# Mutations in a minibinder against a bacterial DUF1842 domain-containing protein

The target is a bacterial DUF1842 domain-containing protein.

Target sequence: MSNESLYLVKLQFKSSVVGGGSMEIQLAVDPVTGSLNGRANGSIQEGTQHSPHFTSSASGHMHATGFNGVTKVGAVTGQAVVSFPPPAIGSYQSPFTASFGVDNEYNGKGSFSVGDNTYQCEVSLID

Starting binder sequence: MSEELKEVIKALRRMPGKTALQISGLILEELVKENPDALEIYRRARKEWGNKPAVVDALEEVLN

Backbone model:
């Protein structure tokens, strides 16, 4: 029986290297169309002196693959606002993209980019 | 090729190049797990990484 109701997922993308990144992204999923809409927040250049934070819009689509392992692939884009921790002042905008391939429990791999910074991540569902 | 994967291929051709290559990589890695004979095609795609049309064409060829 198909799920025809819009539902929410919250995913964590983590890169565990110095100078890496992490984010949480909350997406409203339309299971009929595969449409994704939501927002992301996270950090980049982790473990460095300044480790900026970002928030971003996110929109895109998710697709079923028919595979047994990676059952879903998806991608979103948006516009990030990037800020630095004090004492820096101000923020700037950069393009945001993210992509993922996950199983039915939303575990898998993905990546996200904020401007020219791209991070390869493990992806998992969070509450 | 399944109808699901046909729709994925169509979507990849419309995506921006960086996004399309990331998703193509995820699909190729899964193909190798489920069909080890796809390993040579995966290695060829990795040599041409950055060329979206070539990577997506190779992926479509394997899936057909």
């Amino acid at each position: 029986m198909s799920n025809e109701s819009l539902y929410l997922v919250k995913l964590q993308f983590k890169s565990s290297v110095v100078g890496g990144g992490s984010m949480e992204i909350q997406l409203a999923v339309d299971p009929v169309t595969g449409s994704l809409n939501g927002r992301a927040n996270g950090s980049i250049q982790e473990g460095t002196q300044h480790s900026p934070h970002f928030t971003s819009s996110a929109s895109g689509h998710m697709h079923a693959t028919g595979f047994n392992g990676v059952t879903k692939v998806g991608a979103v884009t948006g516009q990030a606002v990037v800020s630095f921790p004090p004492p820096a002042i101000g923020s700037y905008q950069s393009p945001f993209t993210a992509s993922f391939g996950v199983d039915n429990e939303y575990n898998g791999k993905g990546s996200f980019s904020v401007g020219d910074n791209t991070y390869q991540c493990e992806v998992s569902l969070i509450d | 090729m399944s109808e699901e994967l046909k729709e994925v291929i169509k979507a990849l051709r419309r995506m921006p190049g960086k996004t399309a290559l990331q998703i193509s990589g995820l699909i190729l890695e899964e193909l190798v797990k489920e069909n080890p004979d796809a390993l040579e095609i995966y290695r060829r795609a990795r040599k041409e990484w950055g060329n979206k049309p070539a990577v997506v064409d190779a992926l479509e060829e394997v899936l057909n």

All structures and binding effects described here are computed rather than measured.

Round 1. The prediction for Q22F, in the binder's second helix, is a gain in affinity. Glutamine hydrogen-bonds to target S111, whereas phenylalanine lies against target S99, K109, G110 and S111. Glycine and serine probably leave a flat strand surface that suits an aromatic ring. Although binder L26 loses contact with target F100, this variant becomes the incumbent, the design on which further mutations are made.

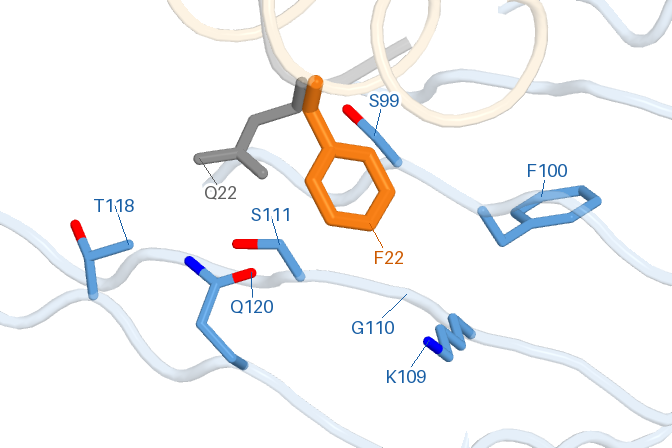
Q22F beside target S99, K109, G110 and S111, with the old side chain gray, the new one orange and target residues blue. Dashes in these pictures mark polar contacts in a single prediction; the text follows the consensus of the predictions, so the two can differ.

Round 2. Predicted binding with M15I and T19Y worsens sharply. In the incumbent, loop residue M15 rests on target A75, and T19 in helix 2 grazes target A75 and S99. The variant cannot be placed reliably on the target, so its contacts are unknown. Tyrosine may be too bulky here, but either mutation could be responsible.

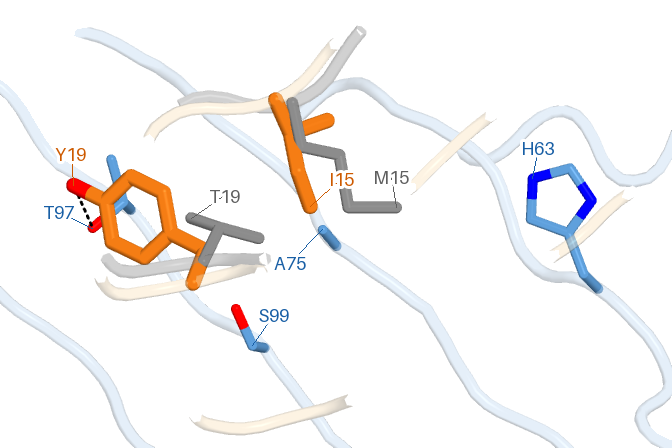
M15I and T19Y near target H63, A75, T97 and S99.

Round 3. Introduced into the incumbent, V8F and I27M produce a large computed loss in binding. In helix 1, F8 keeps valine's contact with target V73 and adds H63. In helix 2, M27 reaches beyond target F67 to T65, V70 and V73. Binder E30, however, loses its packing against target F67 and G69 and its hydrogen bond to the V70 backbone. The new side chains may gain contacts at the expense of the neighboring fit.

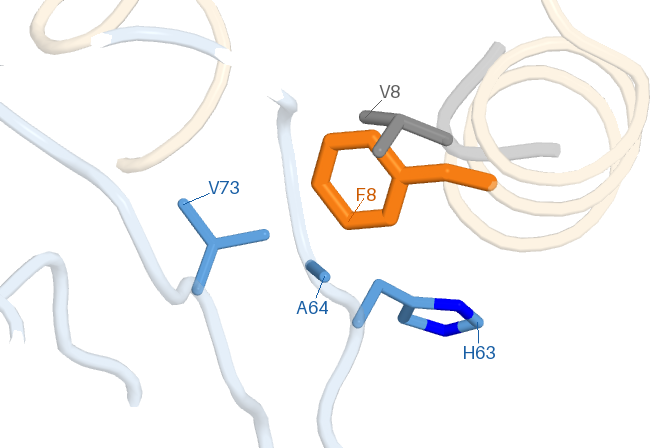
V8F with target H63, A64 and V73.

Round 4. The L5R and L26Q variant is modelled as a much weaker binder. In helix 1, R5 retains leucine's contact with target F67 but not T65. In helix 2, Q26 leaves target K109 and hydrogen-bonds to the G101 backbone. Binder V8 and E30 also lose packing. The new bond may not repay the cost of taking polar groups out of water, though the two mutations' effects cannot be separated.

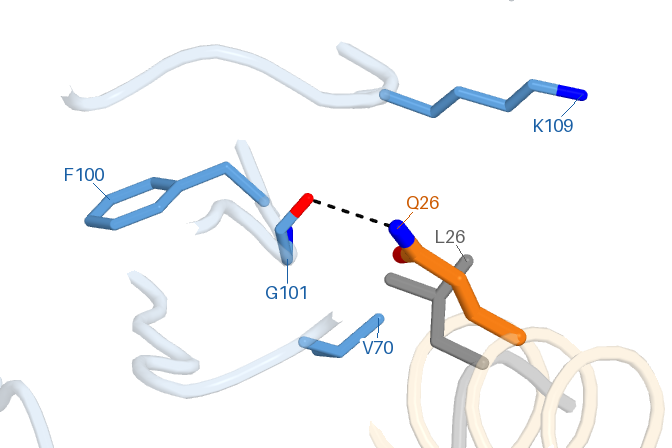
L26Q among target V70, F100, G101 and K109.

Round 5. Introducing L26E and I27F greatly lowers predicted affinity. The incumbent's L26 and I27 meet target K109 and F67, respectively, while the variant yields no dependable complex. Glutamate could in principle pair with the lysine, and phenylalanine stack with the target's ring, but nothing here supports either interaction.

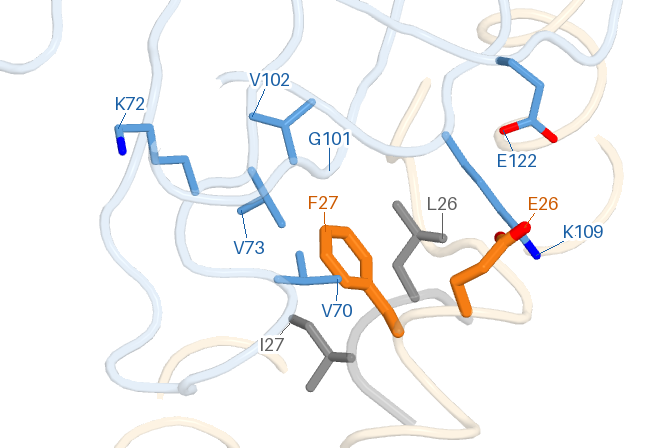
L26E and I27F overlaid on the incumbent's pose, near target V70, V73, G101 and K109.

Round 6. The expected result of L5A with L26M is a loss in affinity. The shorter A5 keeps target F67 and gives up T65, while M26 adds target F100 and G101 to the existing K109 contact. Nearby, binder F22 loses target K109 and binder E30 loses target F67. With contacts both gained and lost, neither mutation is clearly the cause.

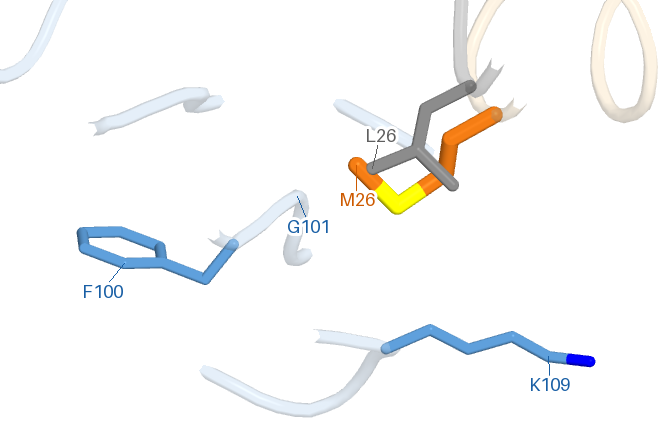
L26M beside target F100, G101 and K109.

Round 7. Computed binding with E4I worsens. At this helix 1 position, glutamate and isoleucine both lie against target A64 and T65, and elsewhere binder V8 loses target V73. These contacts explain little. A charged side chain may simply be better suited to a position that is probably partly exposed to water.

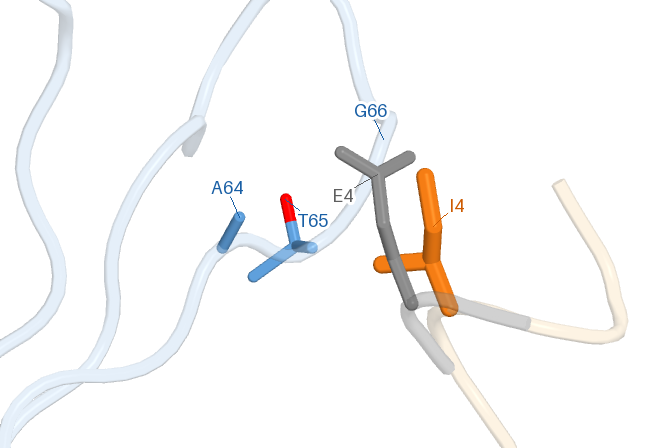
E4I with target A64, T65 and G66.

Round 8. Placed in the incumbent, T19N produces no net change in predicted binding. Where threonine only brushes target A75 and S99, asparagine packs against them and hydrogen-bonds to the target V76 backbone. Binder P16 gains target T77, and binder K18 bonds to the target G115 backbone. Losses farther along helix 2 may offset this, since L26 leaves target K109 and E30 loses its bond to target V70. The incumbent still carries Q22F alone.

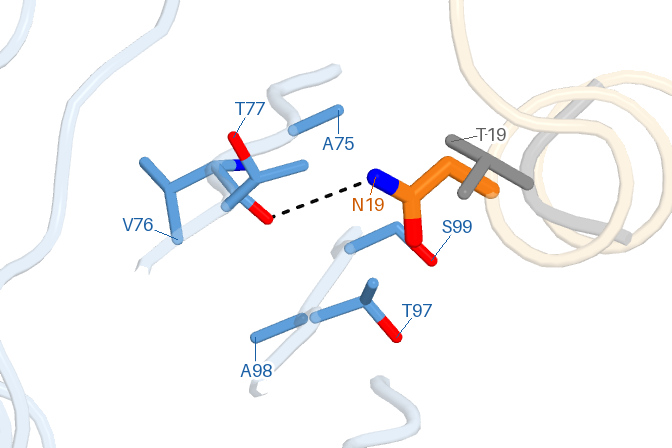
T19N near target A75, V76, T77 and S99.

Round 9. Modelled with the target, the F22H variant appears to bind more weakly. Histidine stays on target S99, G110 and S111 and adds a hydrogen bond to S99, but loses K109. Together with round 1, this suggests that the patch rewards a broad nonpolar ring more than a hydrogen bond to either serine.

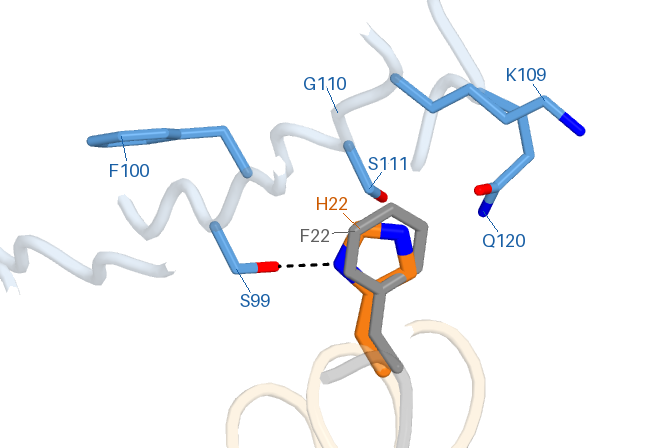
F22H with target S99, K109, G110 and S111.

Round 10. Introducing L5V and E30S lowers computed affinity. Valine scarcely reaches target T65 and F67, against which leucine packs. In helix 2, S30 preserves the hydrogen bond to the target V70 backbone but lacks glutamate's contacts with target F67 and G69. Reduced coverage of this target loop may account for the loss, although neither mutation is tested alone.

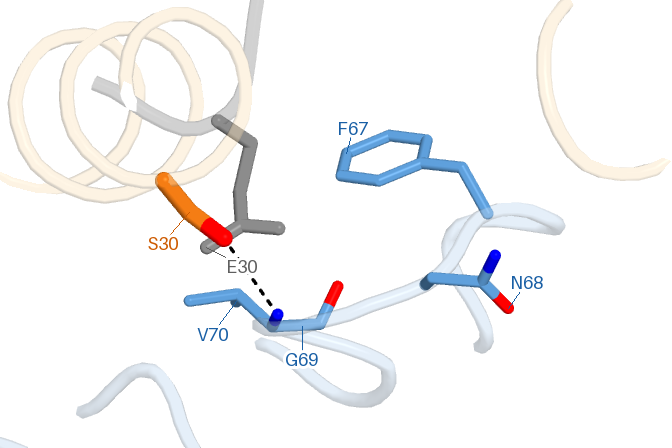
E30S beside target F67, N68, G69 and V70.

Round 11. For T19L with I23Y, the prediction is a large loss in affinity. The incumbent's I23, in helix 2, sits on target V73 and S99, close to where its T19 skims target A75. No trustworthy arrangement emerges for the variant. Tyrosine may crowd the space between helix and strands, but a contribution from T19L cannot be excluded.

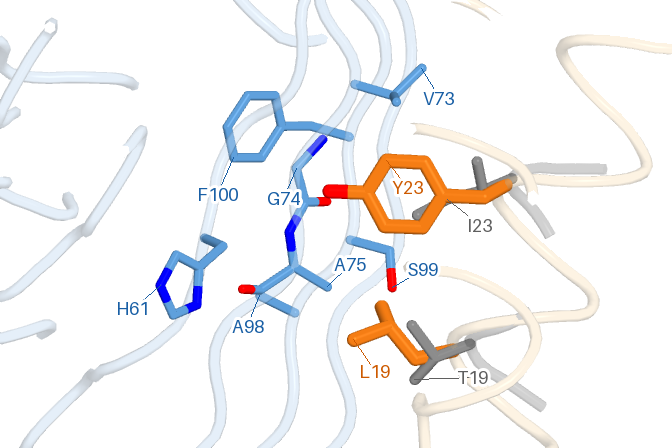
T19L and I23Y overlaid on the incumbent's pose, near target V73, G74, A75 and S99.

Round 12. Modelled binding with L5Q worsens. Glutamine keeps target F67 and trades packing on T65 for a hydrogen bond to the G66 backbone. Binder E4, V8 and F22 lose target T65, V73 and K109, respectively, while binder I27 gains target V73. The penalty may come from this wider rearrangement more than from glutamine's own contacts.

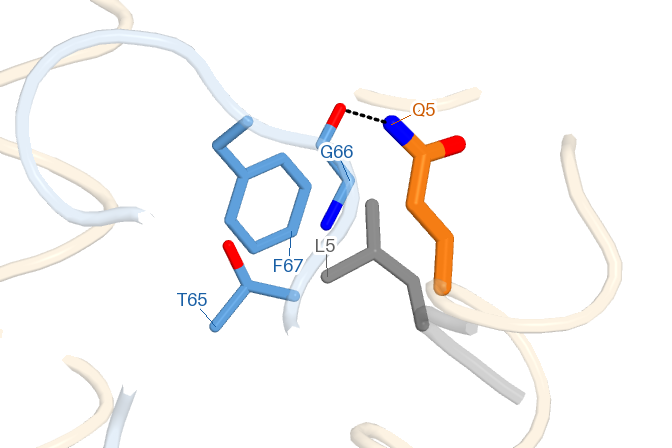
L5Q with target T65, G66 and F67.

Round 13. Introduced together, T19N and I27L produce a predicted gain in binding, and both join Q22F in the incumbent. N19 again settles against target A75 and S99 and bonds to the V76 backbone. L27 touches target F67, as isoleucine does, and binder F22 gains target F100. Since T19N alone is neutral in round 8, the gain appears to need I27L, by itself or in combination. Leucine's different branching may seat helix 2 more favorably.

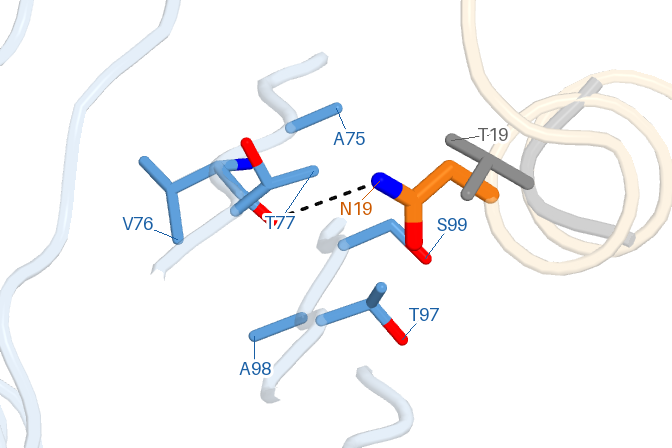
T19N among target A75, V76, T77, T97 and S99.

Round 14. The L5Q variant of the new incumbent is modelled as binding about equally well. Q5 retains target F67 and loses T65, binder V8 shifts from target V73 to T65, and binder N19 loses its bond to target V76. The contrast with round 12 suggests that the value of leucine at binder position 5 depends on the rest of the interface. The mutation is not kept.

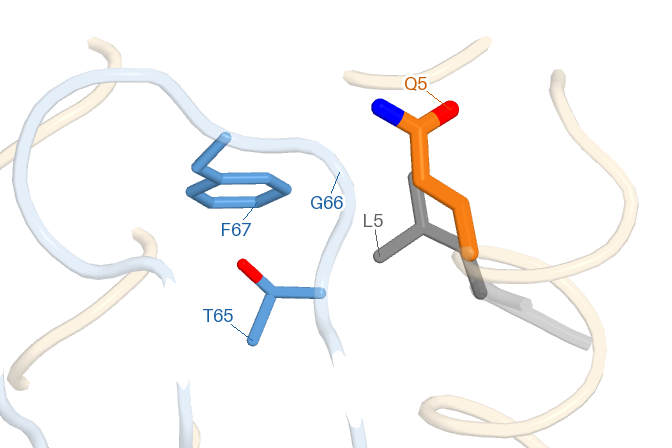
L5Q beside target T65, G66 and F67.

Round 15. Introducing N19P leaves predicted affinity about the same. Proline touches target T97 in place of A75 and S99. The hydrogen bond to target V76 disappears, as do those from binder E4 and K18 to the target G66 and G115 backbones. These bonds therefore seem dispensable, and proline is probably tolerated because it lies near the start of helix 2. The incumbent retains N19.

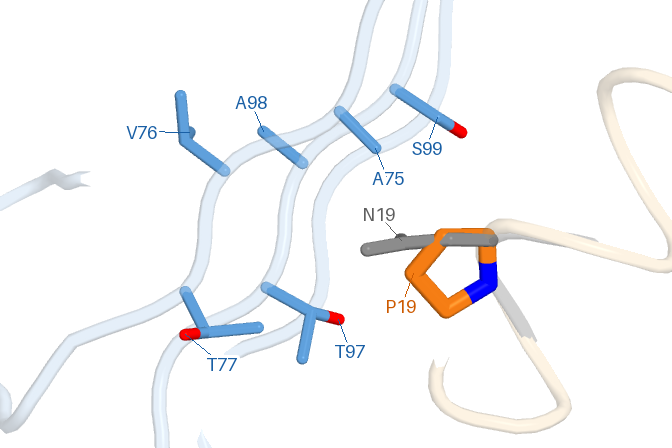
N19P near target A75, V76, T97 and S99.

Round 16. P16V with L27P is expected to cause a large loss in affinity. In the incumbent, loop residue P16 meets target T77 and L27 meets target F67, but the variant has no reliable docked position. Proline well inside helix 2 probably disrupts its backbone hydrogen bonding, and P16V may also loosen the preceding loop.

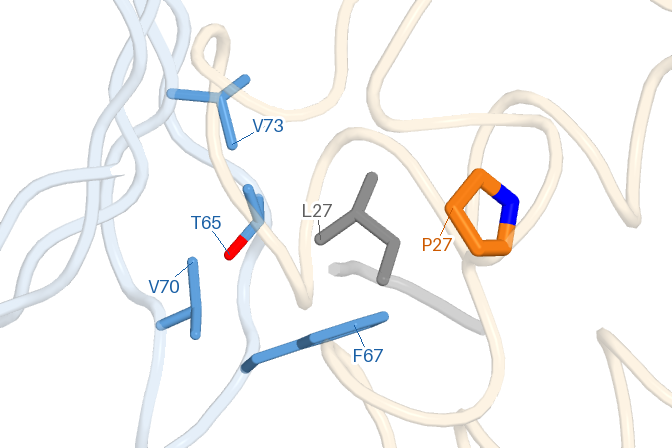
L27P overlaid on the incumbent's pose, with target T65, F67, V70 and V73.

Round 17. Predicted binding with L5G and V62A improves, and both enter the incumbent. Glycine gives up leucine's packing on target F67 and only grazes T65. Binder position 62, in helix 4, has no lasting target contact with either side chain. Binder E4 and V8 gain target T65, while V8 loses target V73 and binder N19 loses its bond to target V76. Helix 1 may settle differently with less bulk, but the contacts neither explain the gain nor assign it to one mutation.

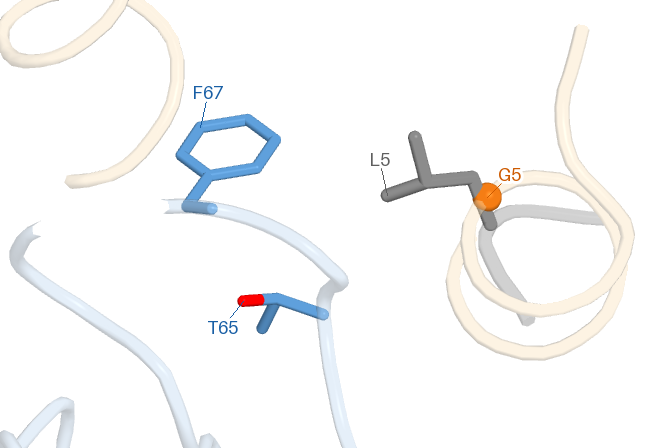
L5G with target T65 and F67.

Round 18. Introduced into the incumbent, L27D produces a large loss in computed binding and is not kept. L27 by now nestles against target F67, V70 and V73, whereas the aspartate variant gives no credible complex. The likely reason is that a short, charged side chain both removes nonpolar packing and is costly to bury in this hydrophobic patch.

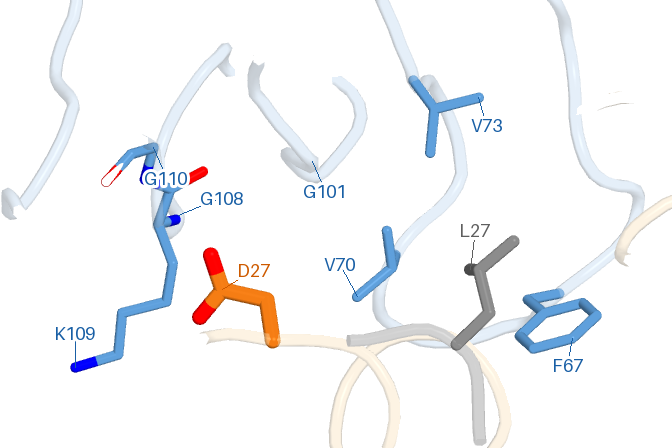
L27D overlaid on the incumbent's pose, near target F67, V70, V73 and K109.

The best design overall is that of round 17. It carries L5G, T19N, Q22F, I27L and V62A, has a confidently modelled interface, and is predicted to bind far better than the starting design.

Final binder sequence: MSEEGKEVIKALRRMPGKNALFISGLLLEELVKENPDALEIYRRARKEWGNKPAVVDALEEALN

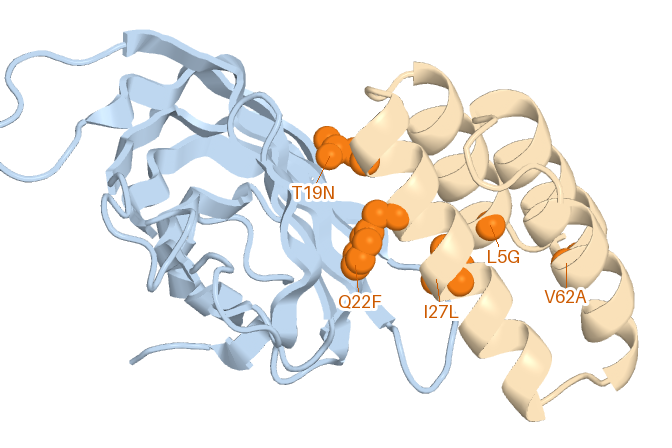
The final complex, with the target pale blue, the binder pale orange and side chains that differ from the start shown as orange spheres.

The predictions favor a binder that lays a mostly nonpolar face of helix 2 across the target's strands and the loop around target F67. Binder position 22 does best with phenylalanine over target S99, F100 and K109 to S111, ahead of glutamine or histidine. Position 27 favors leucine against target F67, V70 and V73. Aliphatic I23 on target V73 and S99, L26 beside target K109, and the long E30 side chain along the target loop appear worth keeping, although they are only ever changed alongside another mutation.

In the binder's first helix, the predictions prefer glutamate to isoleucine at position 4, and the best design keeps a compact valine at position 8. Position 5 depends on context and needs no side chain in the final design, while position 19, in helix 2, accepts asparagine or proline. The predictions argue against aspartate at position 27 and, less directly, against proline there, polar residues at 26, and aromatic bulk at 8, 19, 23 or 27. An added hydrogen bond or a wider spread of contacts does not by itself improve predicted binding to this target.